Interviewer: An aspartate on a target helix, met by arginines from the binder, marks this site on a bacterial MmcQ/YjbR family DNA-binding protein. The binder is a 68-residue minibinder.

The target sequence is: MKREEIYEYVKKQYGTVPEYLWRESPESAVLRHPNGKWYAVIMQVEKSRLGLEGDTKVDIIDVKCDPDMVGLLTQTYGFLPGYHMNKKYWITMLLDGTVSEAKILDFLDMSYDLIDGNV

The starting binder is: SKYIFATEADKQAFEVLQPVLQAPDPLGAVDREAERHLGTLTPERSRRRYRAMAFAVRAHVVRRLAQQ

This is the structural model for those sequences.
Amino acid sequence: MKREEIYEYVKKQYGTVPEYLWRESPESAVLRHPNGKWYAVIMQVEKSRLGLEGDTKVDIIDVKCDPDMVGLLTQTYGFLPGYHMNKKYWITMLLDGTVSEAKILDFLDMSYDLIDGNV
Amino acid sequence: SKYIFATEADKQAFEVLQPVLQAPDPLGAVDREAERHLGTLTPERSRRRYRAMAFAVRAHVVRRLAQQ
């Protein structure tokens, strides 16, 4: 799933507009809940920084997730410990096709619901 | 609590999935429990959250079995 498709989805579904908070990383985007908390972060990252083979870049999305679910998922292809986020509560998904669109959206929406539920 | 779930029902459903990891056929046990629980959920949003949870457990089982 491409980042632009995610932006279209969250705009339609939640009214979210991506926020670009880092001058040194202008393509990195925060998806913010109306309550002010982040429910996703989208970044472009060199594969080597993710522990992956190759030196090309890949888009990623970080979402909030229960710590026990993080532990289960980090052994699965396409899921990594939360990149530049608290690894106890955040999981990274690759946006290169390794994770299906349906699963990306399921975890994205679950992150939104966690944040909406004020956990 | 160390758990973060949107609802208490989600937390309890996830806790029911954990023991299936100890079953003689953990992959079949995950699939049976997931089918059973999904059949009890009506709101599509609740079903989607549960599918994400079941996927996480199932994916862990598949990976663990592949490493044996």

How do they fit together?

Designer: Every structure and binding effect here is computed, and none is measured. The binder's third helix lies across acidic and nonpolar patches of the target, with its first helix and opening loop alongside. Each design is compared with the parent sequence, the best one so far.

Interviewer: Is there any binding penalty from V20L?

Designer: None; it's a predicted bonus, and the swap joins the parent sequence. Neither valine nor leucine at this first-helix position keeps hold of the target, so the contacts don't explain the gain.

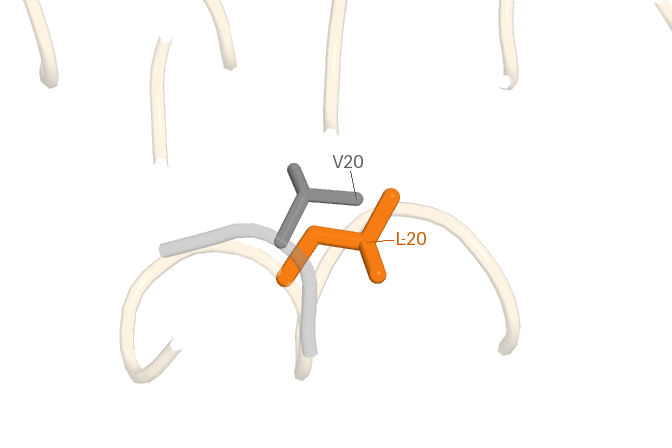
V20L is shown with the old side chain gray and the new one orange; target residues, blue in other close-ups, are too distant to appear. In every panel, a dashed line is a polar contact in that particular model; the text counts only contacts that most of the models share.

Interviewer: Is the binder weaker or stronger with R49I and V57M?

Designer: Far weaker, by prediction. In the parent's third helix, Arg49 forms a salt bridge with target Asp113 and rests against Met110, while binder Val57 touches target Leu72. The variant has no reliable placement, and either swap could be responsible.

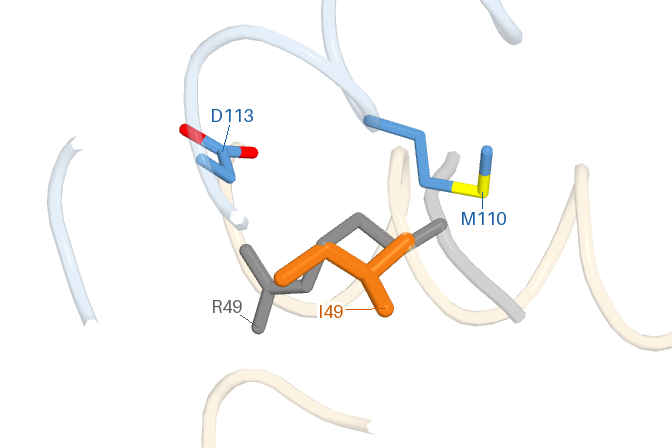
R49I is shown with target Met110 and Asp113.

Interviewer: Would A59S disrupt binding?

Designer: No, predicted binding looks undisturbed. Alanine and serine are both small, and either sits against target Thr76 from the third helix. The parent sequence stays as it is.

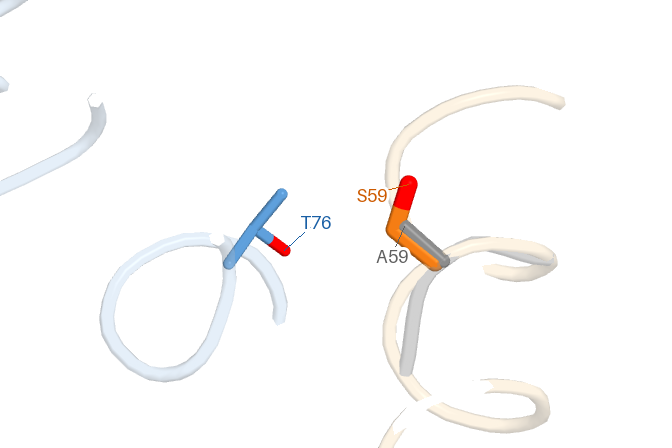
A59S is shown beside target Thr76.

Interviewer: Assess whether R45K with F55N damages binding.

Designer: It does; modelled binding suffers badly, with no dependable pose. On the parent's third helix, Arg45 hydrogen-bonds to target Tyr14 and pairs with Asp113, while binder Phe55 nestles among target Leu73, Phe79, Lys103 and Phe107. Lysine lacks arginine's broad bonding head and asparagine lacks a nonpolar ring, so either change could hurt.

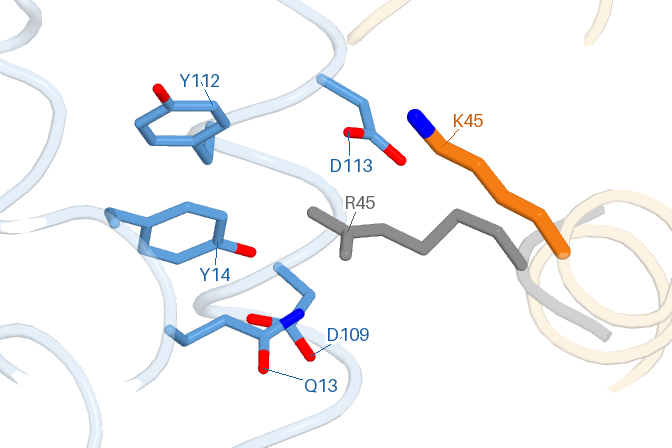
R45K, laid onto the parent's pose, is shown with target Tyr14, Asp109 and Asp113.

Interviewer: Does K11R carry a binding penalty?

Designer: None is predicted, and no bonus either, so it isn't kept. This first-helix position stays positive and makes no lasting target contact with either side chain.

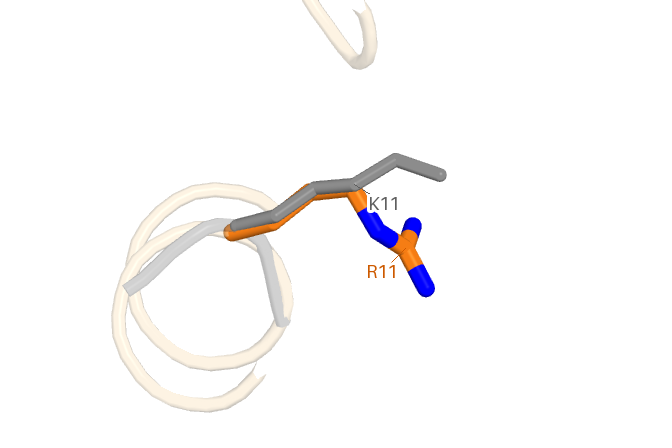
K11R is shown with no target residue near enough to draw.

Interviewer: Weaker or stronger with R45E?

Designer: Much weaker in the prediction, which can't place the binder with confidence. Binder Arg45 lies against target Asp109 and Asp113. Glutamate probably forfeits the salt bridge and brings repulsion to that acidic patch.

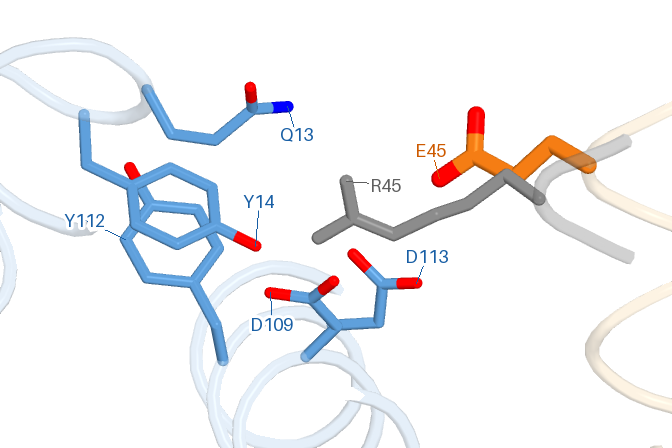
R45E, laid onto the parent's pose, is shown with target Tyr14, Asp109 and Asp113.

Interviewer: Would A52K disrupt binding?

Designer: Yes, computed binding is severely disrupted, leaving no trustworthy arrangement. Ala52, on the binder's third helix, tucks against target Phe107 and Met110. A long, charged lysine probably fits poorly in that close nonpolar space.

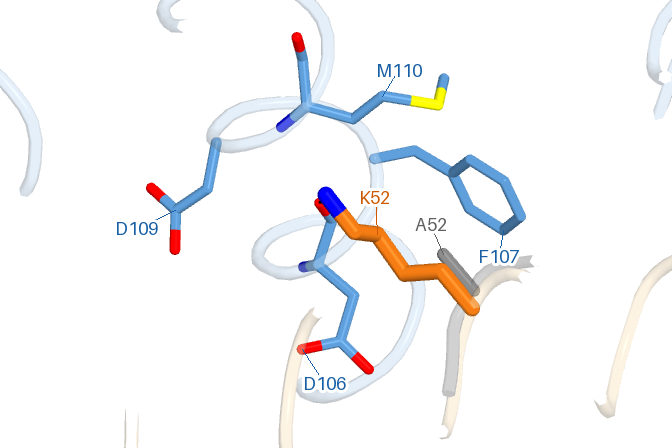
A52K is shown with target Asp106, Phe107, Asp109 and Met110.

Interviewer: Do Q18K and R51K together damage binding?

Designer: They don't; predicted binding improves, and both are carried forward. On the first helix, Gln18 only grazes target Asp68, whereas Lys18 forms a salt bridge with it. On the third, Arg51 has no steady partner, Lys51 brushes target Asp106, and binder Arg48 now also packs against that aspartate. The new charge pair is a plausible cause, but neither swap appears alone.

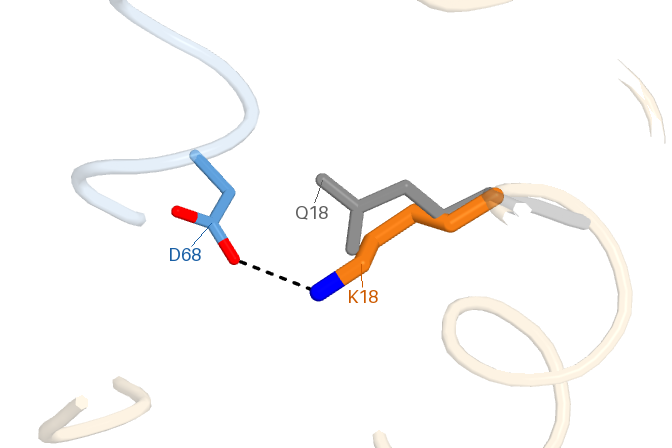
Q18K is shown beside target Asp68.

Interviewer: Any penalty from F14W with R49N?

Designer: Yes, a large predicted penalty. Trp14, on the first helix, keeps phenylalanine's contacts with target Asp68, Met69 and Leu72 and adds a hydrogen bond to Asp68. Binder Asn49 still meets target Met110 but loses the Asp113 salt bridge, and binder Arg45 leaves target Tyr14 and Asp109. Those losses may outweigh the gains, even though binder Arg48 now pairs with Asp113.

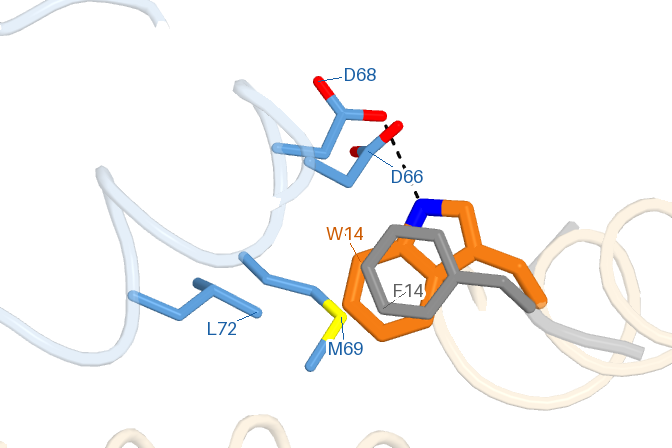
F14W is shown with target Asp66, Asp68, Met69 and Leu72.

Interviewer: Is binding weaker or stronger with S1N and R45N?

Designer: Far weaker, as modelled. In the binder's opening loop, Asn1 skims target Lys88, where serine has no steady contact. Binder Asn45 gives up arginine's bonds to target Tyr14 and Asp113, scarcely reaching the latter. That seems the likelier cause, given R45E.

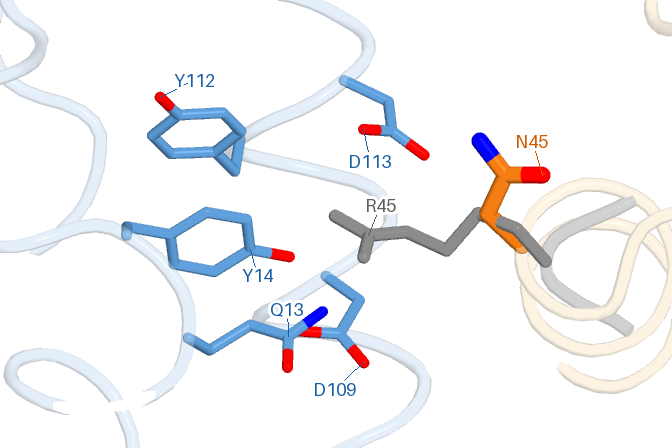
R45N is shown with target Tyr14, Asp109 and Asp113.

Interviewer: Would L21Y with F55I disrupt binding?

Designer: Yes, predicted binding falls sharply, and the pose is uncertain. The parent's first-helix Leu21 hardly reaches target Leu72, while its Phe55 sits by target Phe79 and Phe107. Isoleucine may fill that pocket poorly, though the bulkier tyrosine could contribute.

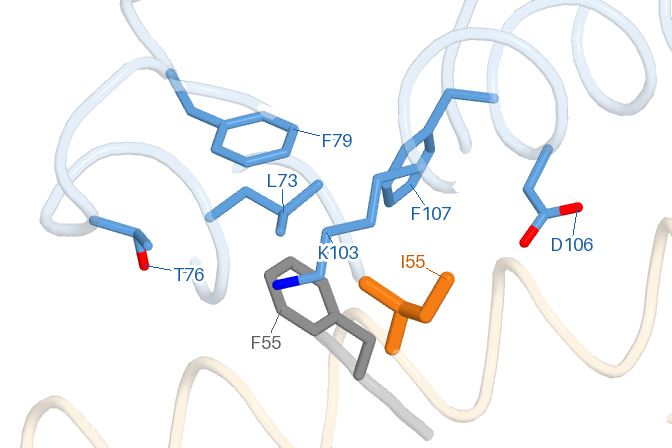
F55I is shown with target Leu73, Phe79, Lys103 and Phe107.

Interviewer: Assess whether F55V with A56E damages binding.

Designer: It does; computed binding suffers greatly, and no convincing complex emerges. The parent's Ala56, next to Phe55, lies against target Leu72 and Leu73. Valine may underfill the ring's pocket, and glutamate may force a charge against those leucines, but the effects can't be separated.

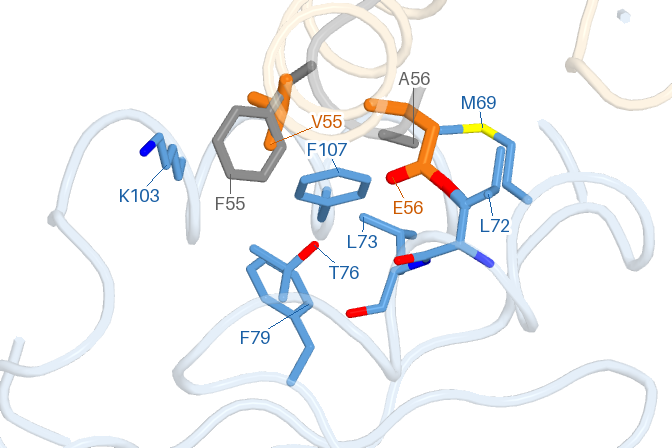
A56E and F55V are shown with target Leu72, Leu73, Phe79 and Phe107.

Interviewer: Is there a binding cost to Q67T?

Designer: No cost is expected, and no benefit, so the parent stands. Gln67, near the end of the third helix, only brushes target Gln75, and threonine loses even that.

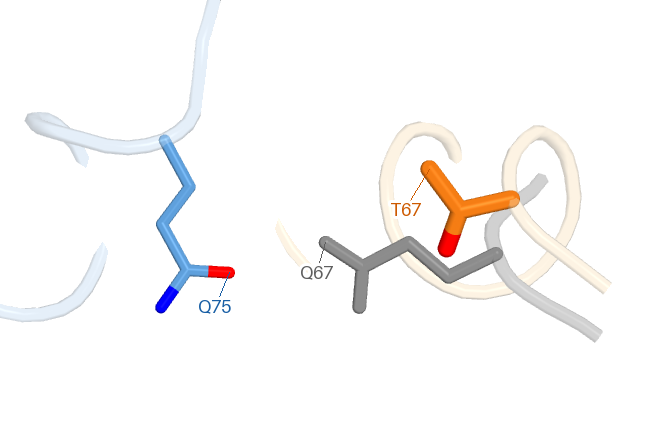
Q67T is shown near target Gln75.

Interviewer: Weaker or stronger with A6T and R48S?

Designer: Weaker, the prediction says. The parent's Arg48 forms salt bridges with target Asp106 and Asp109 and hydrogen-bonds to the Leu105 backbone. Ser48 reaches only Asp109, with a hydrogen bond. In the binder's loop, Thr6 adds target Leu114 to alanine's Asp113 contact, and binder Lys51 now pairs with Asp106, but these gains apparently fall short.

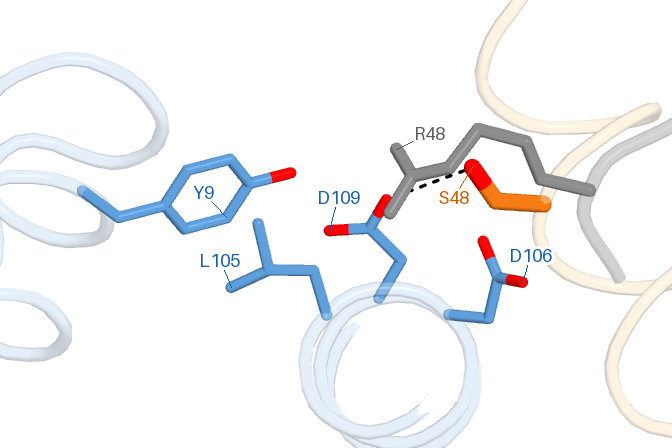
R48S is shown with target Tyr9, Leu105, Asp106 and Asp109.

Interviewer: Would Y3G with M53A disrupt binding?

Designer: Yes, heavily in the model, which finds no reliable fit. The parent's loop residue Tyr3 skims target Asp66 and Asp68, and its third-helix Met53 rests on target Met69. Glycine may loosen the loop, alanine may leave a gap, or both.

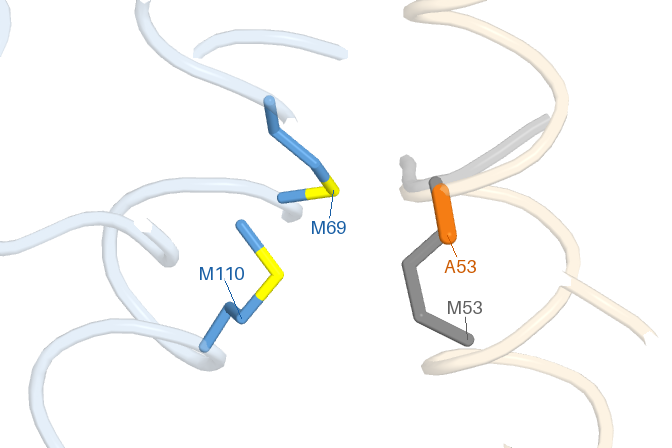
M53A is shown with target Met69 and Met110.

Interviewer: Does H60Y damage binding?

Designer: It doesn't; predicted binding is stable. His60, on the third helix, touches target Leu72. Tyrosine also reaches target Gln75, with no evident advantage, so histidine stays.

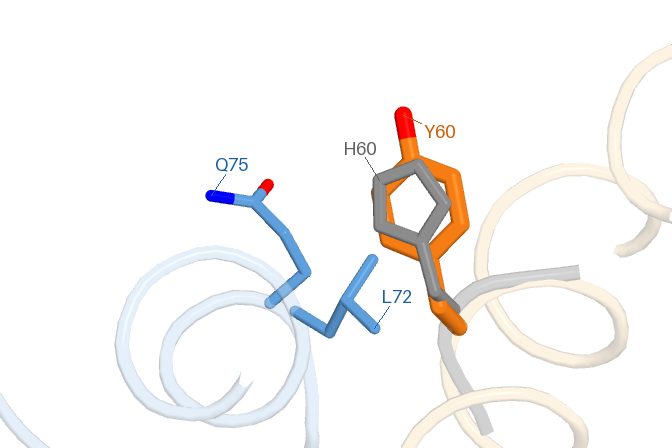
H60Y is shown with target Leu72 and Gln75.

Interviewer: Any binding penalty from Y3S with A59S?

Designer: None; it's a large predicted bonus, and both enter the parent sequence. Binder Ser59 keeps the contact with target Thr76. Binder Ser3 lightly touches target Asp66, Pro67 and Val119, where tyrosine grazes Asp66 and Asp68. Nearby, binder Ser1 gains target Pro67, binder Ile4 gains target Asn118, and binder Lys2 makes a backbone hydrogen bond to target Tyr89. Since A59S alone is neutral in an earlier parent, the smaller residue at position 3 probably lets the loop settle closer.

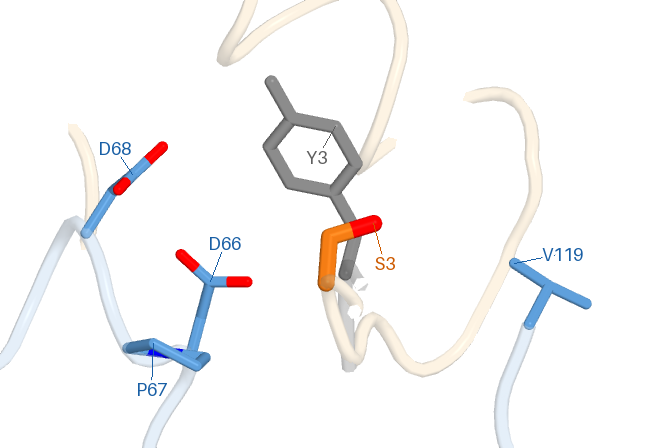
Y3S is shown with target Asp66, Pro67, Asp68 and Val119.

Interviewer: Is the binder weaker or stronger with F5S and A6H?

Designer: Far weaker, as computed. The parent's Phe5 lies against target Asp66 and shares a backbone hydrogen bond with Val119; serine keeps neither. Binder His6 only grazes target Asp113, where alanine packs. The loop also loses contacts with target Lys64, Pro67 and Tyr89, suggesting that the pair unseats it.

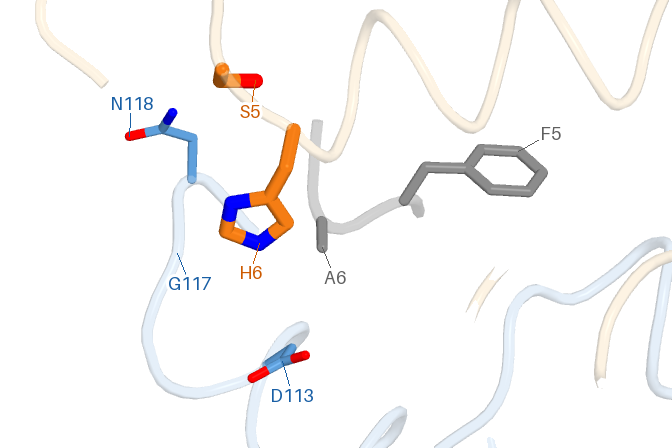
F5S and A6H are shown with target Asp113, Gly117 and Asn118, with the old binder laid onto the new pose.

Interviewer: Would R49A disrupt binding?

Designer: Yes, predicted binding is badly disrupted, with no credible pose. Alanine can't supply binder Arg49's salt bridge to target Asp113 and offers little to pack against Met110. Losing arginine could likewise explain the designs containing R49I and R49N.

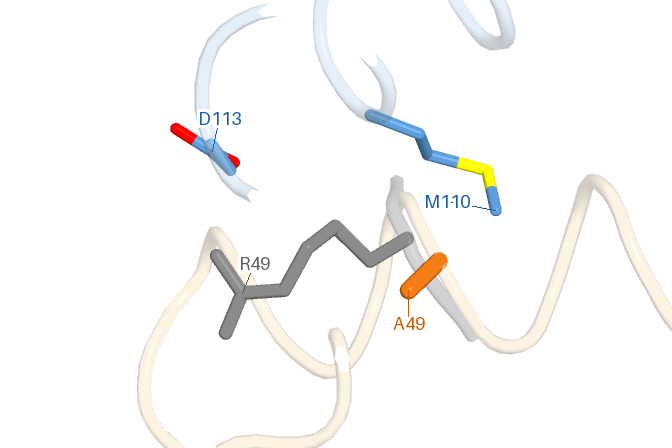
R49A is shown with target Met110 and Asp113.

Interviewer: Which design is best overall?

Designer: The one carrying Y3S, Q18K, V20L, R51K and A59S. Its predicted binding is far better than the starting binder's, and its interface is modelled with confidence.

Its sequence is: SKSIFATEADKQAFEVLKPLLQAPDPLGAVDREAERHLGTLTPERSRRRYKAMAFAVRSHVVRRLAQQ

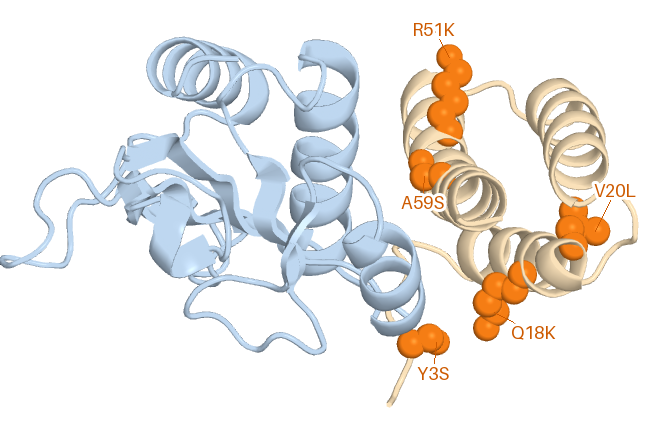
The final complex is shown with the target pale blue, the binder pale orange and the side chains that differ from the start as orange spheres.

Interviewer: What does this target want from a binder?

Designer: The predictions favor arginines at binder positions 45, 48 and 49, facing target Asp106, Asp109 and Asp113. Single swaps support Arg45 and Arg49, while the case for Arg48 rests on a paired swap. Beside them, small Ala52 suits target Phe107 and Met110. Paired swaps also suggest keeping the binder's aromatic Phe55, nonpolar Met53 and small Ala56 against the nonpolar patch.

In the binder's opening loop, the predictions favor serine at position 3, with Ile4, Phe5 and Ala6 lying along the target. On the first helix, Lys18 appears to suit target Asp68, and Leu20 helps for reasons the contacts don't reveal. Binder positions 11, 59, 60 and 67 tolerate the swaps tried. The changes to avoid are shortening the interface arginines or reversing their charge, putting bulky charged residues at 52 or 56, and giving up the rings at 5 or 55.